The target is a DUF4411 domain-containing protein from Peptoniphilus, and the sequence used here may be just one domain of it: MEFKFLLDTNIFITAYKHTYPMDVFPSFWDKLITNGGNKIILLDKIYDELLVGDDGLIDWIKENKNNFTNITSSDADIISNYTQIADKIENESKYEDTAKYEYYNVADSWICAAALAKKYIIVTNEIGSNTKKRIKIPDVCEAFGIEYITPIDFIRRIGMKL

Its site is mostly helical, with one loop, and combines hydrophobic and aromatic side chains with many charged ones. The starting design is a 73-residue minibinder: MSRRSARRALRIVRKLQRLQKRSREEAIKKFEEADADPEIDEDIKKQIREISDAYVMAHVALLRLQNRLERML

Backbone model:
């Protein structure tokens, strides 16, 4: 079985700014392409968020976009699962209205919908919130049976040797 | 607002939900067609995807309004 991985926006940003800066760890970025490649899903909502960030990361993602599997959110299955997740969230009394509103206004909602619809594995550093004030990716994943892993587990999973 | 008016509003919202679902399901076929067409410029495709987003957000808005009205009952 070949798995596809959906890296949340912050995986790219944190790698670029902190954990794997390109001047020190060029191998991370090279192997993201050579080991990951088409196994990595670049959702349009994630690409759009990256384009408002740092110029170096913007240049890199534009240069390498076509090495990934590109998915747009205007997909019948993704939209169907988006509405299923929204229905569950809106019927759940646990979350505050502001938490729900914020969830719908960030890429996270589309990331979860895409992963549910297409059986992608989400790569994220987020920790479940267990609070009424914030809906985090792990919270939705736990509710819907979506697999999510950390960046280090992802690196192990695709065999990246830096 | 009275409970009677809330019930009237809720009936309207439910009709809008049915219409929105049918319209969204038909529109998705066209959104996918546009995304797949290599002769459509990327900036036009992006605007079409924004319309697709609006369909989805209308569903969310109707759900939130439904829940608000139900709390008035």
């Amino acid at each position: 079985m070949e798995f596809k991985f959906l890296l949340d926006t912050n995986i790219f940003i944190t790698a670029y700014k902190h954990t794997y800066p390109m001047d020190v760890f060029p191998s991370f970025w090279d192997k993201l392409i050579t080991n990951g490649g088409n196994k990595i899903i670049l959702l349009d909502k994630i690409y759009d968020e990256l384009l408002v960030g740092d110029d170096g990361l913007i240049d890199w993602i534009k240069e390498n976009k076509n090495n990934f599997t590109n998915i747009t959110s205007s997909d019948a299955d993704i939209i169907s699962n988006y509405t299923q997740i929204a229905d569950k969230i809106e019927n759940e009394s646990k979350y505050e209205d502001t938490a729900k509103y914020e969830y719908y206004n960030v890429a996270d909602s589309w990331i979860c919908a895409a992963a549910l619809a297409k059986k992608y594995i989400i790569v994220t550093n987020e920790i479940g919130s267990n609070t009424k004030k914030r809906i985090k990716i792990p919270d939705v994943c736990e509710a819907f049976g979506i697999e999510y892993i950390t960046p280090i587990d992802f690196i192990r999973r695709i065999g990246m040797k830096l | 607002m009275s409970r009677r008016s809330a019930r009237r509003a809720l009936r309207i919202v439910r009709k809008l939900q049915r219409l929105q679902k049918r319209s969204r399901e038909e529109a998705i076929k066209k959104f996918e067609e546009a995304d797949a067409d290599p002769e459509i410029d990327e900036d036009i495709k992006k605007q079409i995807r924004e319309i697709s987003d609006a369909y989805v957000m209308a569903h969310v808005a109707l759900l939130r309004l439904q829940n608000r009205l139900e709390r008035m009952l």

Every structure described here, and every gain, loss or lack of change, is a computed estimate rather than a measurement.

The binder's first helix sets I28, E32 and D35 beside the target's T72 to I79. Its second helix runs from the target's D44 and K45, across Y82, Y104 and W110, to D87, E90 and D97. Each trial mutates the parent sequence, meaning the best design up to that point.

What does H59Y do in the binder's second helix? It is predicted to stabilize the complex. Like histidine, tyrosine rests against the target's T83 and hydrogen-bonds to its D87. The partners are unchanged, so the gain may come from a better fit of the larger ring and its hydroxyl. H59Y enters the parent sequence.

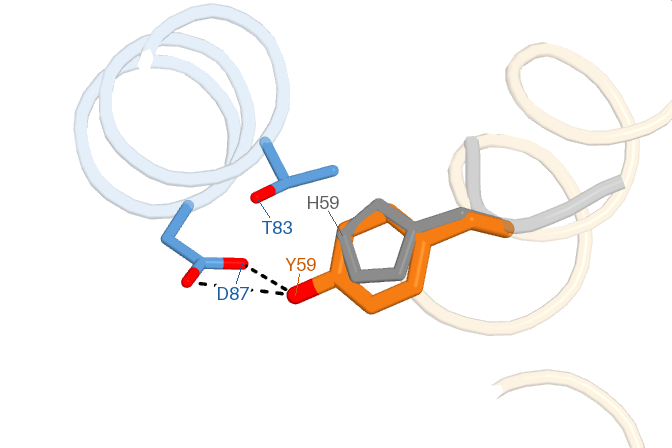
H59Y beside the target's T83 and D87, with the old side chain gray, the new one orange and target residues blue. The close-ups each come from a single predicted structure, whose polar contacts are dashed; the description keeps to bonds found in a majority of the models.

How does I40L, in a binder loop, fare? It is predicted to be tolerated, with no real change. Neither of these similar side chains makes lasting contact with the target, and the parent sequence keeps I40.

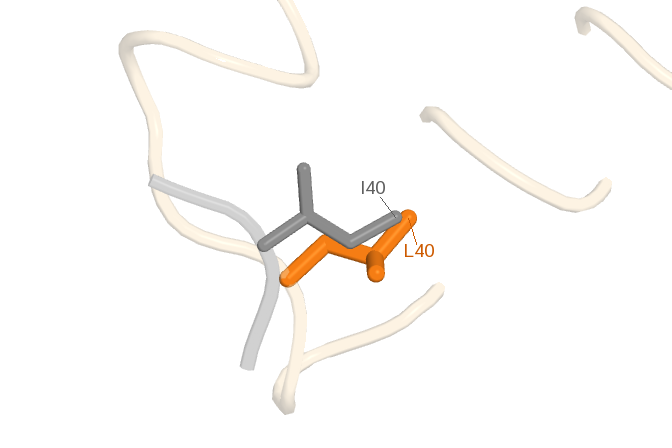
I40L, with no target residue near enough to be drawn.

What about R49K/V60I/R64H, all on the second helix? The modelled interface deteriorates sharply. The binder's K49 forms salt bridges with the target's D44 and D48 but leaves T72, while I60 adds the target's Y82 to its contact with Y104. Histidine at 64 loses arginine's salt bridge to the target's E90 and hydrogen bond to the D97 backbone. That loss is a plausible cause, though it is not tested alone.

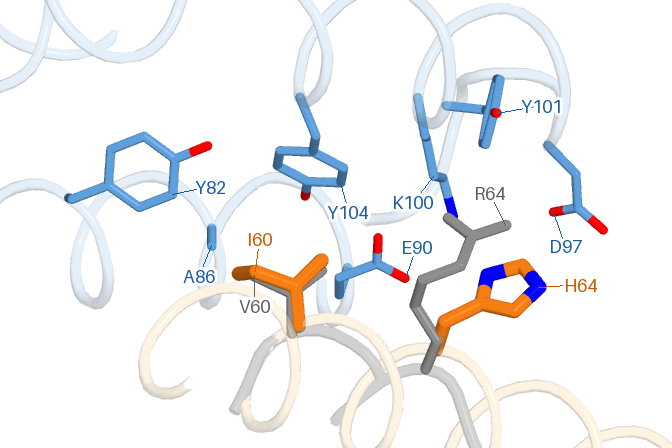
R64H and V60I near the target's Y82, E90, D97 and Y104.

What happens with S52R on the same helix? Computed binding stays about level. Serine only grazes the target's S74 and I79, whereas arginine lies along S73, S74 and I79, hydrogen-bonds to S74 and forms a salt bridge with D44. It also nears the target's positive K45, and the binder's E32 loses its hydrogen bond to the target's A76 backbone, so gains and costs may cancel. The parent sequence stays.

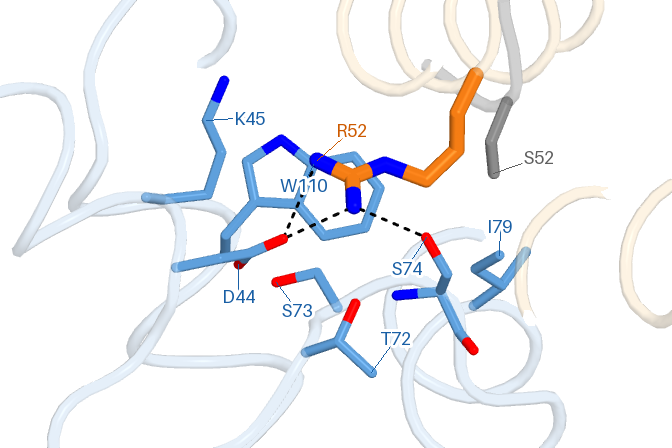
S52R among the target's D44, K45, S73, S74 and I79.

Does R24Y/E32K/Y59L help or hurt? It is predicted to be very damaging. The binder's Y24 meets the target's I79, and K32 turns a like-charge encounter with the target's D75 into a salt bridge. However, the hydrogen bond from 32 to the target's A76 backbone goes, L59 cannot hydrogen-bond to its D87, and the binder's I28 slips off I79. A new charge pair does not guarantee a better interface.

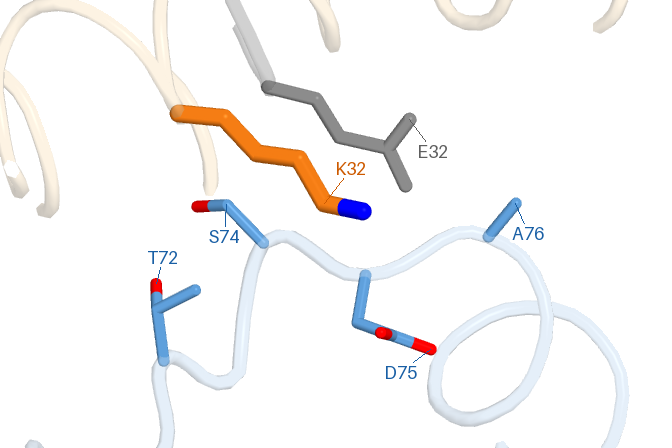
E32K beside the target's S74, D75 and A76.

Where does R24W/E32Y/N67D lead? It is expected to reduce affinity greatly. The binder's W24 settles against the target's I79 and T83, but Y32 merely brushes S74 and D75. At binder position 67, a hydrogen bond to the target's E90 backbone gives way to a probably repulsive pairing of two acids. The binder's D35 and R49 also lose their polar links to the target's T72 and D44.

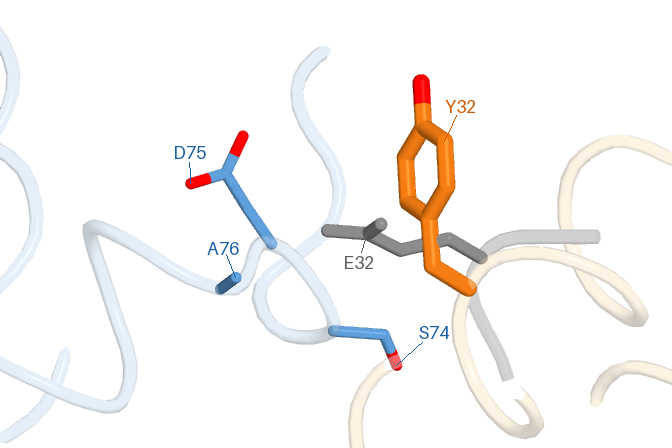
E32Y near the target's S74, D75 and A76.

And S5R/I28L/M57K, spread over both helices? Computed binding goes down. Binder position 5 stays clear of the target, and L28 retains isoleucine's contacts with the target's A76 and I79. The visible loss is at 57, where methionine lies against the target's Y82 and lysine finds no steady partner, suggesting that a nonpolar side chain suits this spot.

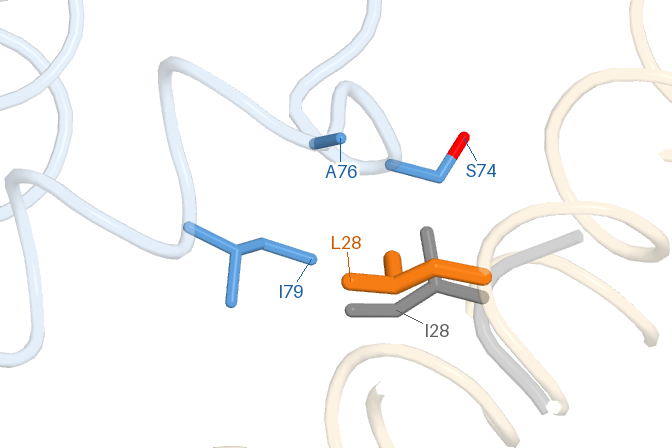
I28L beside the target's A76 and I79.

What comes of V60A/N67R on the second helix? The pair is predicted to destabilize the complex severely. Alanine still touches the target's Y104 but offers less hydrophobic surface. The binder's R67 leans on the target's E90 and hydrogen-bonds to N91, giving up the bond to the E90 backbone. Nearby, the binder's R64 loses its links to the target's E90 and D97, perhaps disturbed by the second arginine.

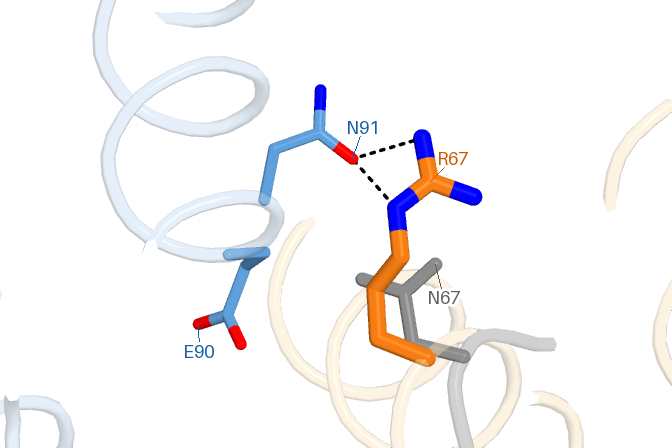
N67R beside the target's E90 and N91.

How does the first helix take E32Q? The modelled interface is essentially no better or worse. Glutamine removes the negative charge beside the target's D75 but also loses the hydrogen bond to its A76 backbone, and the effects may offset each other. The parent sequence keeps E32.

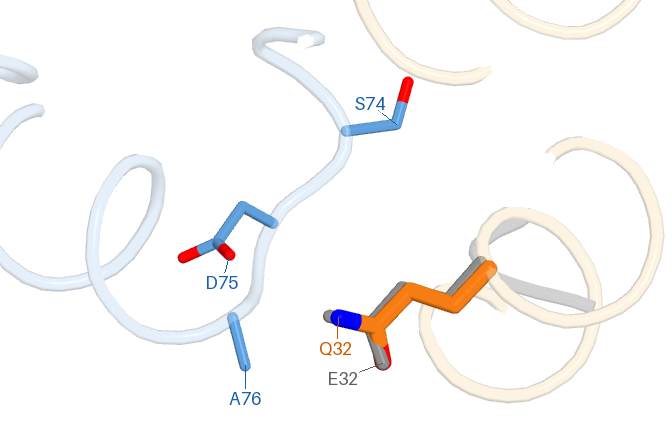
E32Q near the target's S74, D75 and A76.

What is the effect of S52E/Y59L? Computed binding goes down steeply. The binder's E52 gains a hydrogen bond to the target's S74, but L59 again keeps T83 while losing D87. The binder's D35 also leaves the target's T72, and its R49 loses the salt bridge to D44. Both variants carrying Y59L fare badly, which hints that the D87 bond matters, although neither isolates it.

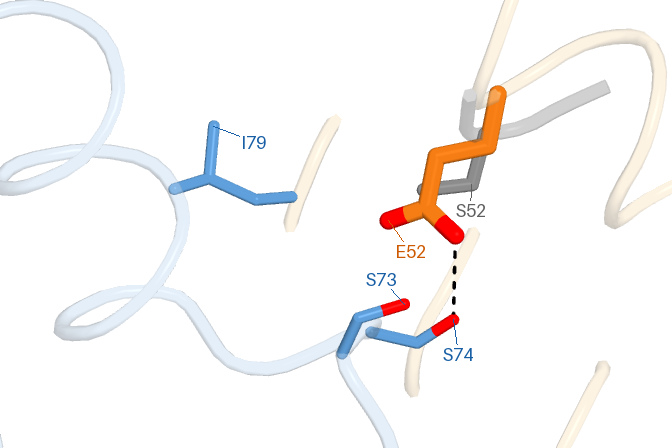
S52E beside the target's S73, S74 and I79.

What does L63Q change on the second helix? It is predicted to be damaging. Leucine nestles against the target's A86, D87 and E90, whereas glutamine only skims the last two. Despite the nearby charges, this spot seems to favor a hydrophobic side chain, probably one that can cover alanine and the carbon portions of the acids.

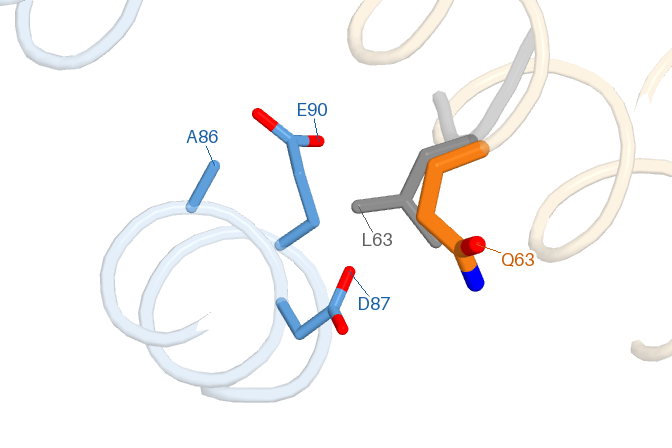
L63Q near the target's A86, D87 and E90.

How does I28T/F31E/D53S turn out? The modelled interface deteriorates badly. The smaller T28 of the binder holds the target's A76 but loses I79, while E31 moves against S74. At binder position 53, the salt bridge to the target's K45 becomes a hydrogen bond. Reduced hydrophobic contact and the lost charge pair could both contribute.

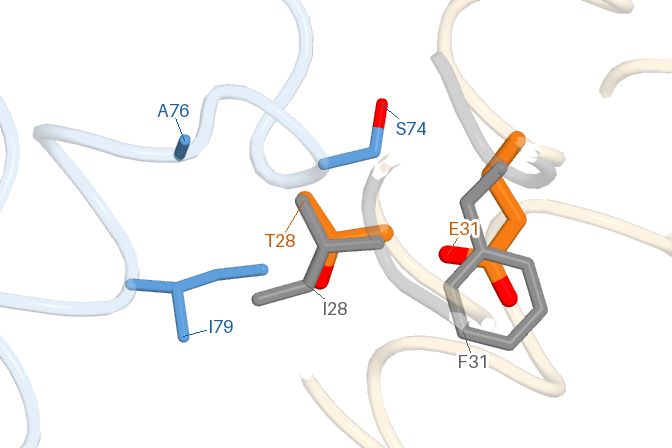
I28T and F31E near the target's S74, A76 and I79.

What follows from K29P/S52R/L65I? The combination is expected to enhance affinity. The binder's R52 again bridges to the target's D44 and lies along S73, S74 and I79, and its D35 gains a hydrogen bond to S74. Positions 29 and 65 make no lasting target contact before or after. Since S52R alone is neutral, the contacts do not explain the gain. All three mutations join the parent sequence.

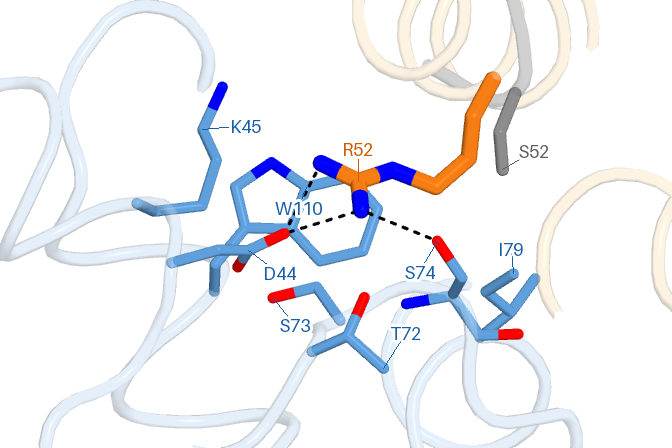
S52R among the target's D44, K45, S73, S74 and I79.

What does R52H/R64Y do to this parent sequence? It is predicted to be highly damaging. The variant cannot be placed reliably on the target, so its contacts are unknown. It removes the binder arginines that pair with the target's D44 and E90, at opposite ends of the site.

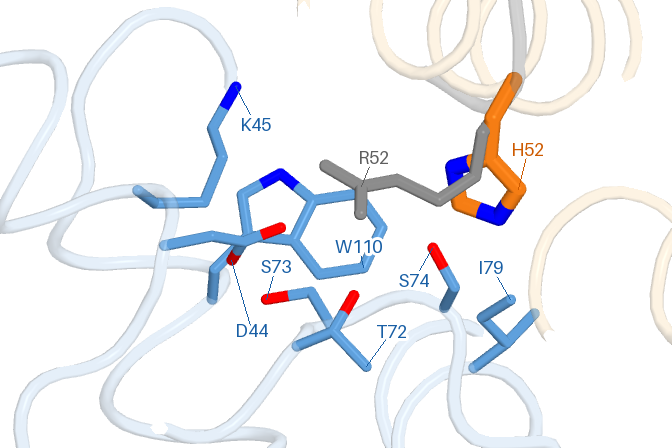
R52H, with the variant overlaid on the earlier design's pose, near the target's D44, K45, S74 and I79.

What about F31Y/D35N in the first helix? It is expected to reduce affinity substantially. The binder's Y31, like phenylalanine, hardly reaches the target's S74. Asparagine at 35 removes a like charge near the target's D44 but loses the hydrogen bonds to T72 and S74, and the binder's R52 loses its D44 salt bridge. Aspartate may help organize this polar network.

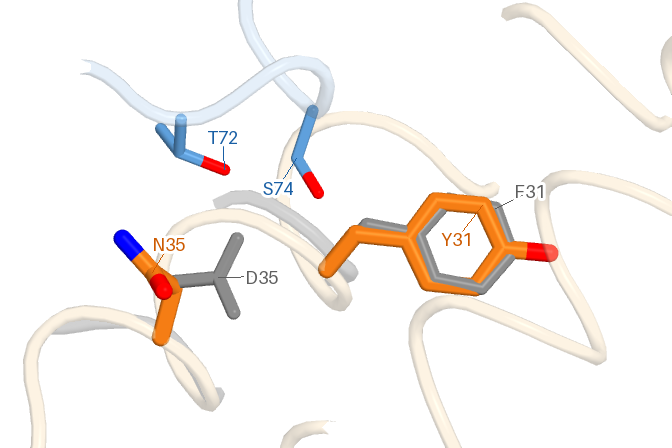
D35N and F31Y beside the target's T72 and S74.

How does R52H behave alone? It is predicted to destabilize the complex strongly, and its position on the target is again uncertain. Histidine is shorter and mostly uncharged, so it is unlikely to reproduce arginine's bridge to the target's D44. Because serine serves adequately here in earlier designs, a poor fit of the ring may also be involved.

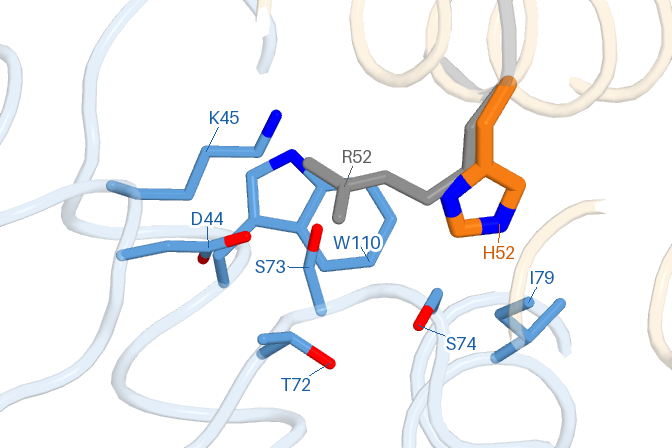
R52H near the target's D44, K45, S74 and I79.

What results from E32S/V56M, one mutation on each helix? The modelled interface improves. Serine at 32 gives up the hydrogen bond to the target's A76 backbone but removes the charge beside D75. The binder's M56 retains valine's contacts with the target's Y82 and W110 and also reaches I79, while its D53 settles against K45 and W110. Fuller hydrophobic contact is a likely contributor, though neither mutation is isolated. Both pass into the parent sequence.

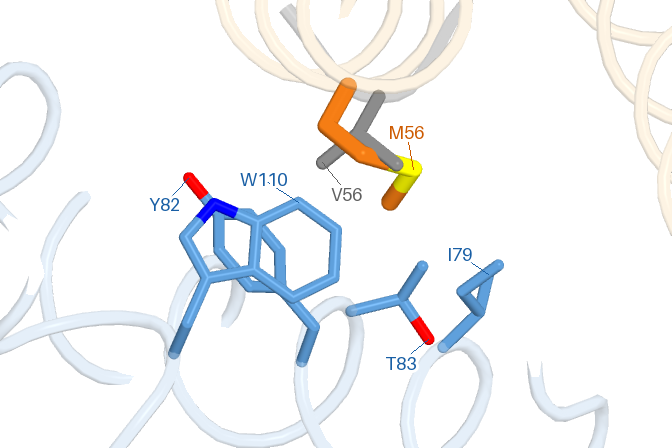
V56M among the target's I79, Y82, T83 and W110.

Does D53E on the second helix make a difference? Computed binding goes down. Glutamate still touches the target's W110 but loses aspartate's salt bridge to K45, and the binder's R52 shifts from the target's I79 to W110. The charge is the same, so the extra length probably misplaces it. The parent sequence keeps D53.

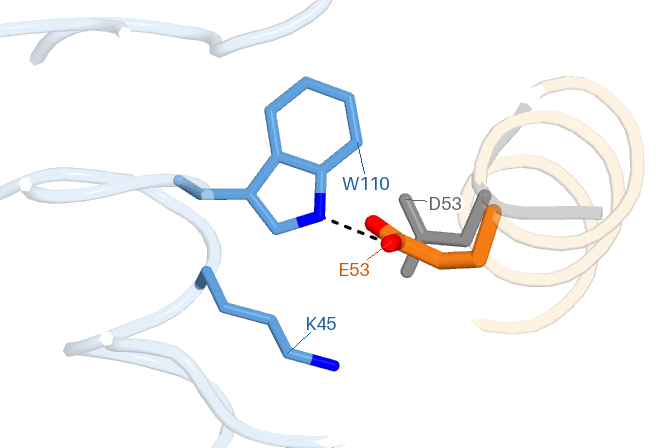
D53E beside the target's K45 and W110.

The best design overall carries K29P/E32S/S52R/V56M/H59Y/L65I. It has a confidently modelled interface and is predicted to bind far better than the start: MSRRSARRALRIVRKLQRLQKRSREEAIPKFSEADADPEIDEDIKKQIREIRDAYMMAYVALLRIQNRLERML

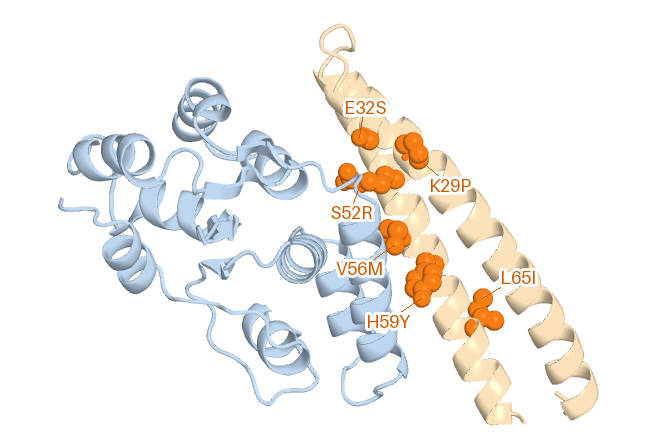
The final complex, with the target pale blue, the binder pale orange and side chains that differ from the start as orange spheres.

For this target, the predictions favor a hydrophobic center bordered by well-placed polar groups. In the center, binder I28 and M56 cover the target's I79, with M56 also meeting Y82 and W110. Binder M57 and V60 meet the target's Y104, and L63 lies against D87 and E90. Tyrosine is preferred to histidine at binder position 59, where it bonds to the target's D87.

At one end, the favored binder residues are D35 for the target's T72 and S74, R49 and R52 for its D48 and D44, and the short D53 for its K45. At the other, binder R64 pairs with the target's E90, and N67 bonds to the E90 backbone and N91. Binder position 32 accepts a neutral polar residue.

The predictions argue most directly against histidine at binder position 52, glutamine at 63 and glutamate at 53. With less certainty, since these changes come in combination, they also disfavor leucine at 59, a charge at 57 or 67, smaller side chains at 28 or 60, and the loss of D35 or R64.